# Mutating a minibinder against a Bacteroidales SprT domain

A histidine that begins an HExxH motif, the signature of zinc metalloproteases, lies in the binding site of this SprT domain-containing protein from Bacteroidales.

The target sequence is: MIATIPYIENKFQEYNELIFDGKLPELPIKLSKAKTSLGQLAFKRRRTWYGRTVYSDFRLRVSTHFDLPENELEDIIIHEMIHYYIFVNRLKDKSAHGPLFRQMMKDTNIRYGRNISISRKQKELTTATQ

The starting 64-residue minibinder is: EEEVIAGMFKVLNERMRELVRRVERGEESSEDDDDDEDFENLKLLKKSGDRAEFEDIVAEVEKE

Here is the predicted structure of the unmutated complex.
Amino acid sequence: MIATIPYIENKFQEYNELIFDGKLPELPIKLSKAKTSLGQLAFKRRRTWYGRTVYSDFRLRVSTHFDLPENELEDIIIHEMIHYYIFVNRLKDKSAHGPLFRQMMKDTNIRYGRNISISRKQKELTTATQ
Amino acid sequence: EEEVIAGMFKVLNERMRELVRRVERGEESSEDDDDDEDFENLKLLKKSGDRAEFEDIVAEVEKE
Repeated sequence: MIATIPYIENKFQEYNELIFDGKLPELPIKLSKAKTSLGQLAFKRRRTWYGRTVYSDFRLRVSTHFDLPENELEDIIIHEMIHYYIFVNRLKDKSAHGPLFRQMMKDTNIRYGRNISISRKQKELTTATQ
Repeated sequence: EEEVIAGMFKVLNERMRELVRRVERGEESSEDDDDDEDFENLKLLKKSGDRAEFEDIVAEVEKE
């Protein structure tokens, strides 16, 4: 299947309630044509004069370049929601896919029977027909 | 204020390898290429995003 904005909005609501206790704020969903990314969380970052980092303008992006099984598209959405959770709650990690992200990913996979990862190889994917 | 991309769910392919090499060489975007989005995303990772994430991508594409 190829992602649509209504589909992603529906899945975001479903997983927010199921996995994140409904705590994630709604955010704009964007589609992209990226060929090297399945999904992204994008935002603005500003450091205040007193040293605090402020995050704003969050957007969840999903690529339409690939035709994916529904379960893989669901896993992409949940992957980006884990990032969103970390930033919204100001949790600390060594990197974007650091120990905290990886622990949350592992816990989510075990608890909810998911297969979330941090990358895919091209041969595992099918290019969408345009 | 700066634009950031977090947690790019990566596709490790020959296109990624090519774009990584262009970023490492300090190349500018080409407006005549459909890949401007992918190229700009990698530049953001290296410049103002998660530099450790960019270095991991470099290492992964070099294995091929």

That histidine is the target's H79. The binder lays two short strands along target strands nearby, while its helices touch the surrounding loops. Every structure and binding outcome here is computationally predicted, not measured. Each step mutates the baseline, meaning the best design so far.

## D38F

What happens when phenylalanine replaces an aspartate in the binder's second helix?

D38F scores below the baseline. The aspartate rests against target A34, K35 and T36, hydrogen bonding to the backbone of the latter two and to the T36 side chain. Phenylalanine keeps only the T36 packing, and neighbouring binder E37 also loses hydrogen bonds. This target loop seems to need a polar partner.

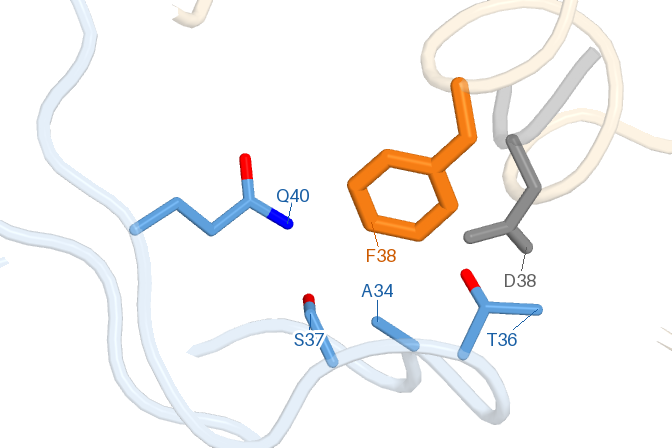
D38F beside target A34, T36 and S37, with the old binder overlaid on the new pose, the old side chain gray, the new one orange and target residues blue. Each close-up shows one of several predicted models, with close polar atoms joined by dashes; a bond that most other predictions lack is treated as absent in the text.

## M8P

Can the loop between the binder's strands take a proline?

M8P scores about level with the baseline and is not kept. Methionine lies against target S37 and Q40, whereas proline only grazes these and a few others. In this design, the methionine's packing appears dispensable.

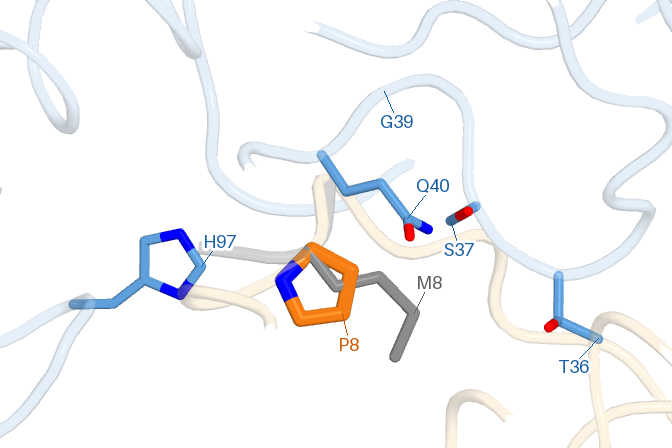
M8P near target S37, G39, Q40 and H97.

## E1R

Does the charge of the binder's first residue matter?

Predicted binding is far weaker with E1R. The glutamate sits against target K44, but the variant cannot be placed reliably. Since target K44, R45 and R46 are all positive, repulsion of the arginine is a plausible cause.

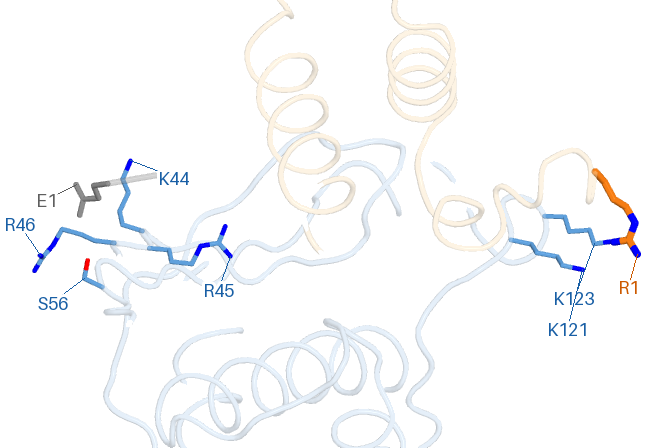
E1R overlaid on the baseline pose, near target K44, R45 and R46.

## V4A/L12I/A52S

How does the binder respond to a mutation in each strand and one in its third helix?

V4A/L12I/A52S scores far below the baseline, with no dependable pose. In the baseline, binder V4 packs against target F43 and R45, binder L12 meets target S119, and binder A52 skims target S95. Alanine may cover F43 poorly, but no single mutation can be blamed.

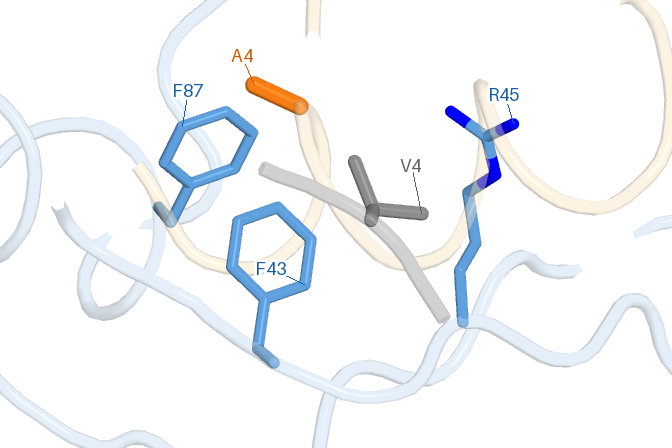
V4A overlaid on the baseline pose, near target F43, R45 and F87.

## A6Y

What does a large ring do just after the binder's first strand?

A6Y strengthens predicted binding and becomes the baseline. Tyrosine retains alanine's backbone hydrogen bond with target L41 and its contacts with target F43 and F87, and also reaches target H83 and A96. Fuller coverage of this aromatic patch may explain the gain.

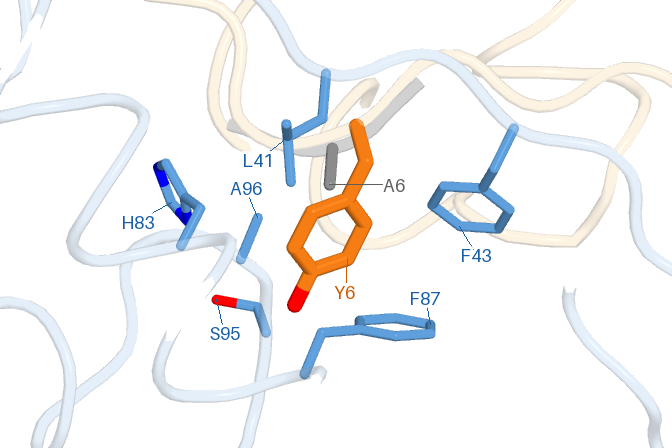
A6Y among target F43, H83, F87 and A96.

## N13S

What follows from shortening the polar residue after the binder's second strand?

N13S scores above the baseline and is carried forward with A6Y. Both side chains touch and hydrogen bond to target Q122, so the local contacts do not explain the difference. Binder V11 now also meets Q122, which may contribute.

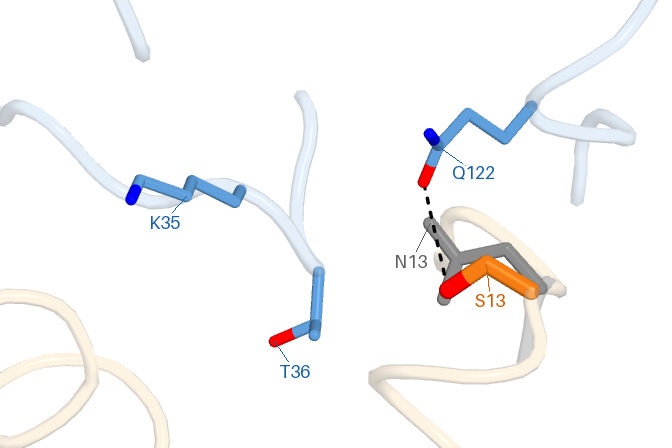
N13S near target K35, T36 and Q122.

## E3V/I5V/E53L

Can two binder glutamates turn hydrophobic while a loop isoleucine shrinks?

With E3V/I5V/E53L, predicted binding is much weaker. Binder position 3 gives up salt bridges to target K44 and R59. Binder position 53 still touches target H97 but no longer hydrogen bonds to it, and position 5 stays against target Q40. The lost polar interactions are the likeliest cause, though the mutations are not separated.

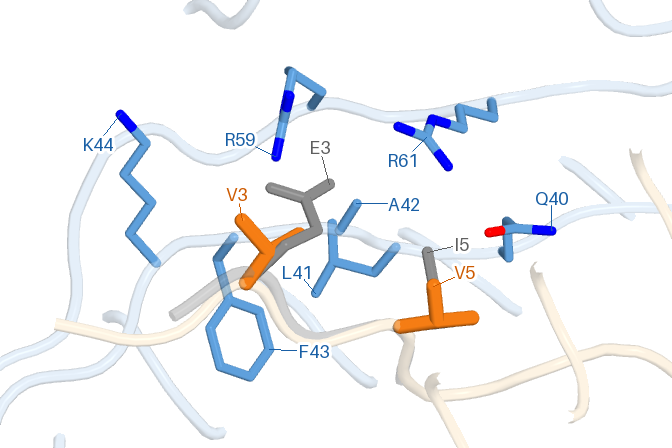
E3V and I5V with target Q40, F43, K44 and R59.

## F9Y/L12E/N41I

What if the binder's second strand grows more polar and its second helix less so?

F9Y/L12E/N41I scores below the baseline. Tyrosine keeps the ring's packing and adds hydrogen bonds to target S117, glutamate adds one to target S119, and binder position 41 remains marginal. Meanwhile, binder K10 loses a backbone pairing with target I118, and binder Y6 leaves target F87. These losses may outweigh the new bonds.

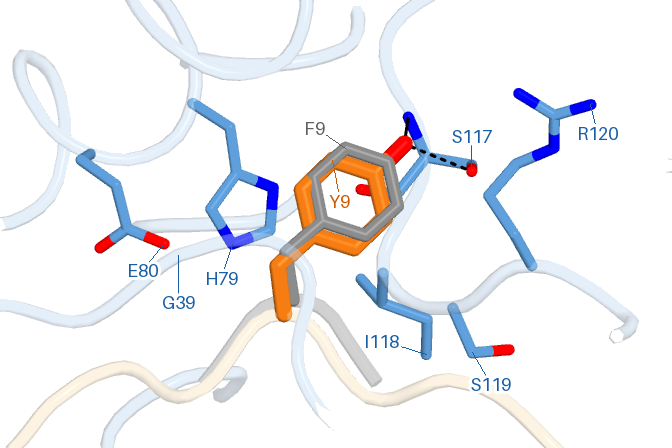
F9Y among target H79, S117, I118 and S119.

## I5H/G7M/S13H

How do two histidines and a methionine fare in the binder's loops?

The I5H/G7M/S13H variant scores far below the baseline. Binder H5 gains a hydrogen bond to target Q40, while binder H13 loses the one to target Q122. Methionine touches target S37 but lacks glycine's backbone bond to target H79. Glycine may permit a loop shape that larger residues resist, although this step does not isolate it.

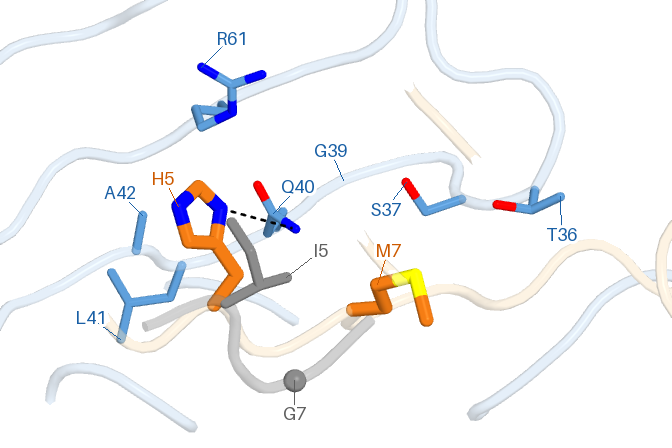
G7M and I5H near target S37, Q40 and A42, with the old binder overlaid on the new pose.

## F9L/D34E/D38M

What comes of exchanging the binder's strand phenylalanine and two aspartates?

Predicted binding weakens with F9L/D34E/D38M. Leucine preserves the backbone pairing but misses target S117 and R120. Glutamate forms a salt bridge with target K35, while methionine forfeits the aspartate's hydrogen bonds to target K35 and T36. That loss echoes D38F, though removing the ring may also cost something.

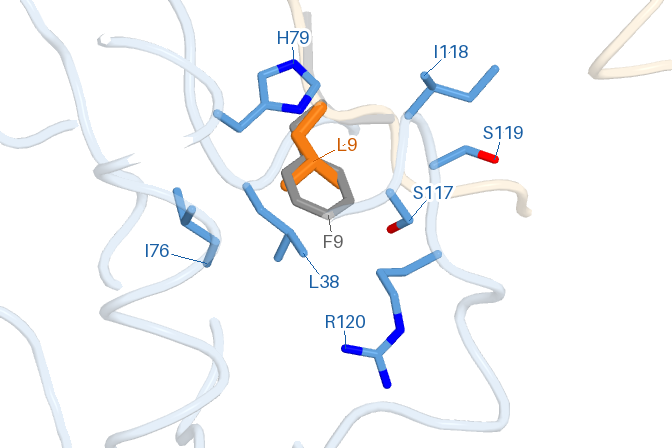
F9L among target L38, I76, H79 and I118.

## L12E

What does glutamate at binder position 12 do alone?

On its own, L12E scores below the baseline. It keeps leucine's backbone pairing with target R120 and Q122 and adds a hydrogen bond to target S119. However, binder G7 and K10 lose backbone bonds to target H79 and I118, respectively. Glutamate favors strands less than leucine does and is costlier to take out of water, either of which could contribute.

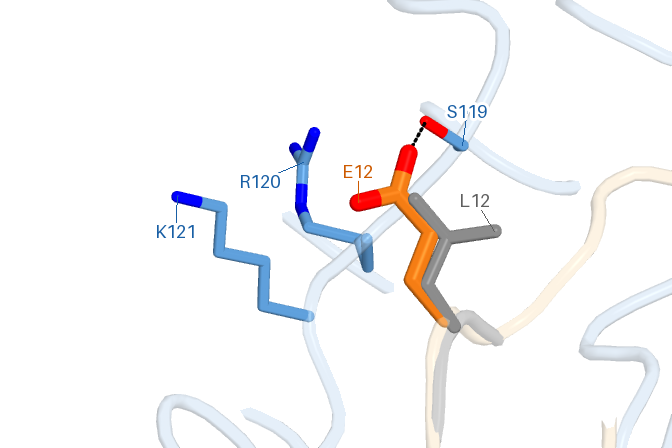
L12E beside target S119, R120 and K121.

## Y6P/F9Y/K10M

How does a loop proline combine with two mutations in the binder's second strand?

Y6P/F9Y/K10M scores above the baseline and replaces it, with N13S retained. Proline still contacts target F43 and F87 but, lacking an amide hydrogen, drops the backbone bond to target L41. The new tyrosine keeps its place against target L38, I76 and H79 and hydrogen bonds to target S117. Methionine holds on to target S119 and R120 but loses lysine's bonds to target I118. The S117 bond may help, yet the gain can only be assigned to the trio.

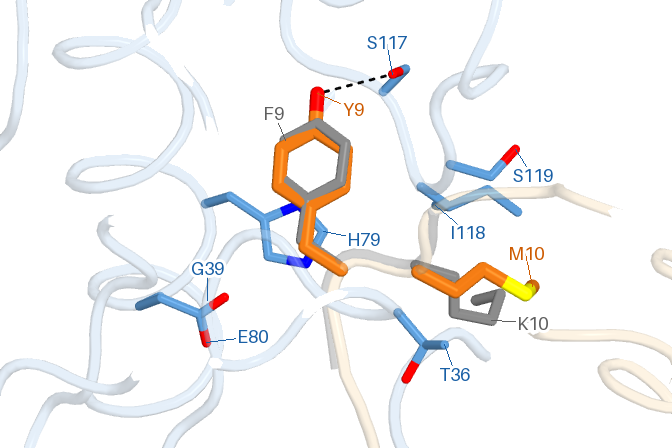
F9Y and K10M with target H79, S117, I118 and S119.

## N41I

Does it matter what sits at position 41 in the binder's second helix?

N41I makes predicted binding far weaker. Asparagine only brushes target Q40 and R61, and isoleucine does much the same, also skimming target A34. Binder E53 loses its hydrogen bond to target S95, but the contacts do not account for so large a drop.

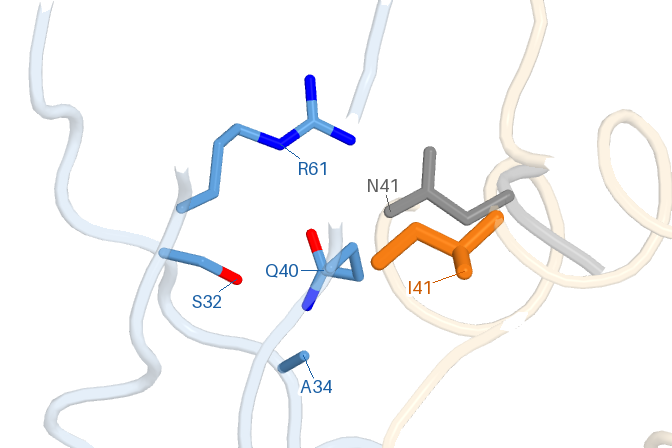
N41I near target S32, A34, Q40 and R61.

## L12E with P6, Y9 and M10

How does glutamate at binder position 12 behave in the current baseline?

Here L12E scores far below the baseline. It again keeps the backbone pairing and hydrogen bonds to target S119, while binder M10 loses its packing there. Leucine, which lies against target S119 and K121, seems the better fit even with positive target residues close by.

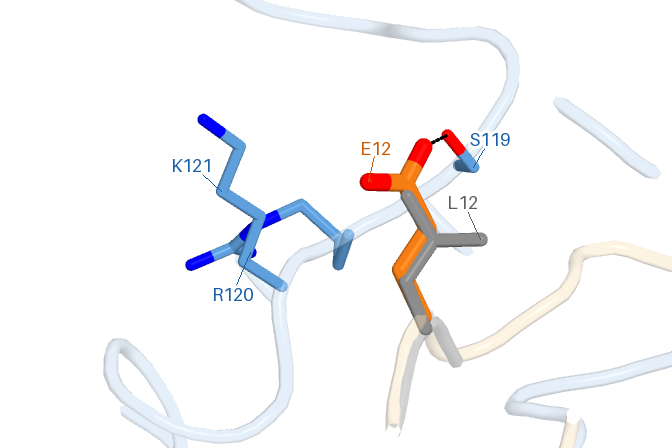
L12E with target S119, R120 and K121.

## M8P with P6, Y9 and M10

What does proline at binder position 8 do now?

This time M8P gives much weaker predicted binding. As before, methionine's packing against target S37 gives way to glancing contacts, so these do not explain the different outcome. Perhaps a second proline so near binder P6 restricts the loop too much.

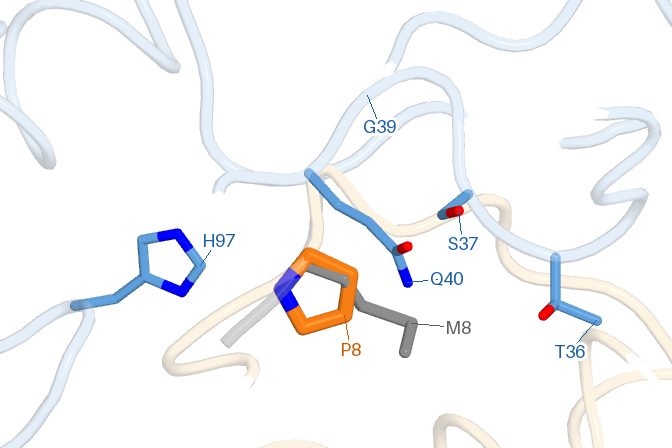
M8P beside target S37, G39, Q40 and H97.

## V11K

Can lysine stand in for valine in the binder's second strand?

V11K scores far below the baseline, and its placement is uncertain. Valine pairs with the backbone of target T36 and nestles among target S37, L38, F66, Q122 and L125. A long, charged side chain probably cannot settle into this largely hydrophobic pocket.

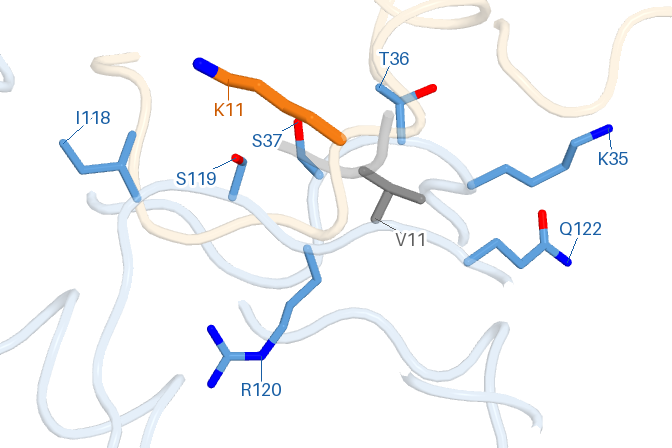
V11K overlaid on the baseline pose, near target T36, S37 and Q122.

## A6P/F9Y/K10M/N13S

The best design carries these four mutations relative to the start. It scores far above the starting binder, and its interface is predicted with confidence.

Its sequence is: EEEVIPGMYMVLSERMRELVRRVERGEESSEDDDDDEDFENLKLLKKSGDRAEFEDIVAEVEKE

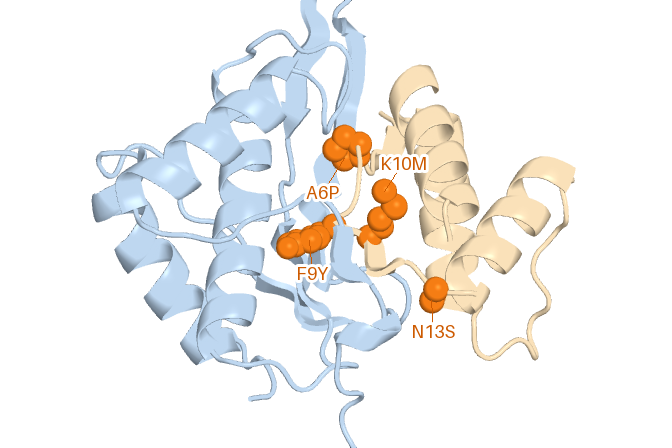
The whole final complex, with the target pale blue, the binder pale orange and side chains that differ from the start as orange spheres.

## What this target wants from a binder

The predictions favor two binder strands that pair with the target's backbone. The first carries valine at position 4 against target F43, with glutamates at positions 1 to 3 facing the target's lysine and arginines. The second carries an aromatic ring at position 9 beside target H79, a compact hydrophobic residue at 11 and leucine at 12.

Around these strands, the favored designs place tyrosine or proline at binder position 6 against target F43 and F87, and serine at 13. Binder D38 hydrogen bonds to the target's K35 and T36, and binder E53 to the target's H97. Binder P6, Y9 and M10 are supported only as a set.

The predictions disfavor positive charge at binder positions 1 and 11, glutamate at 12, hydrophobic replacements at 38 and 41, and proline at 8 in the design that already has P6. An added hydrogen bond is not enough to justify a mutation, since predicted binding can weaken even as one appears.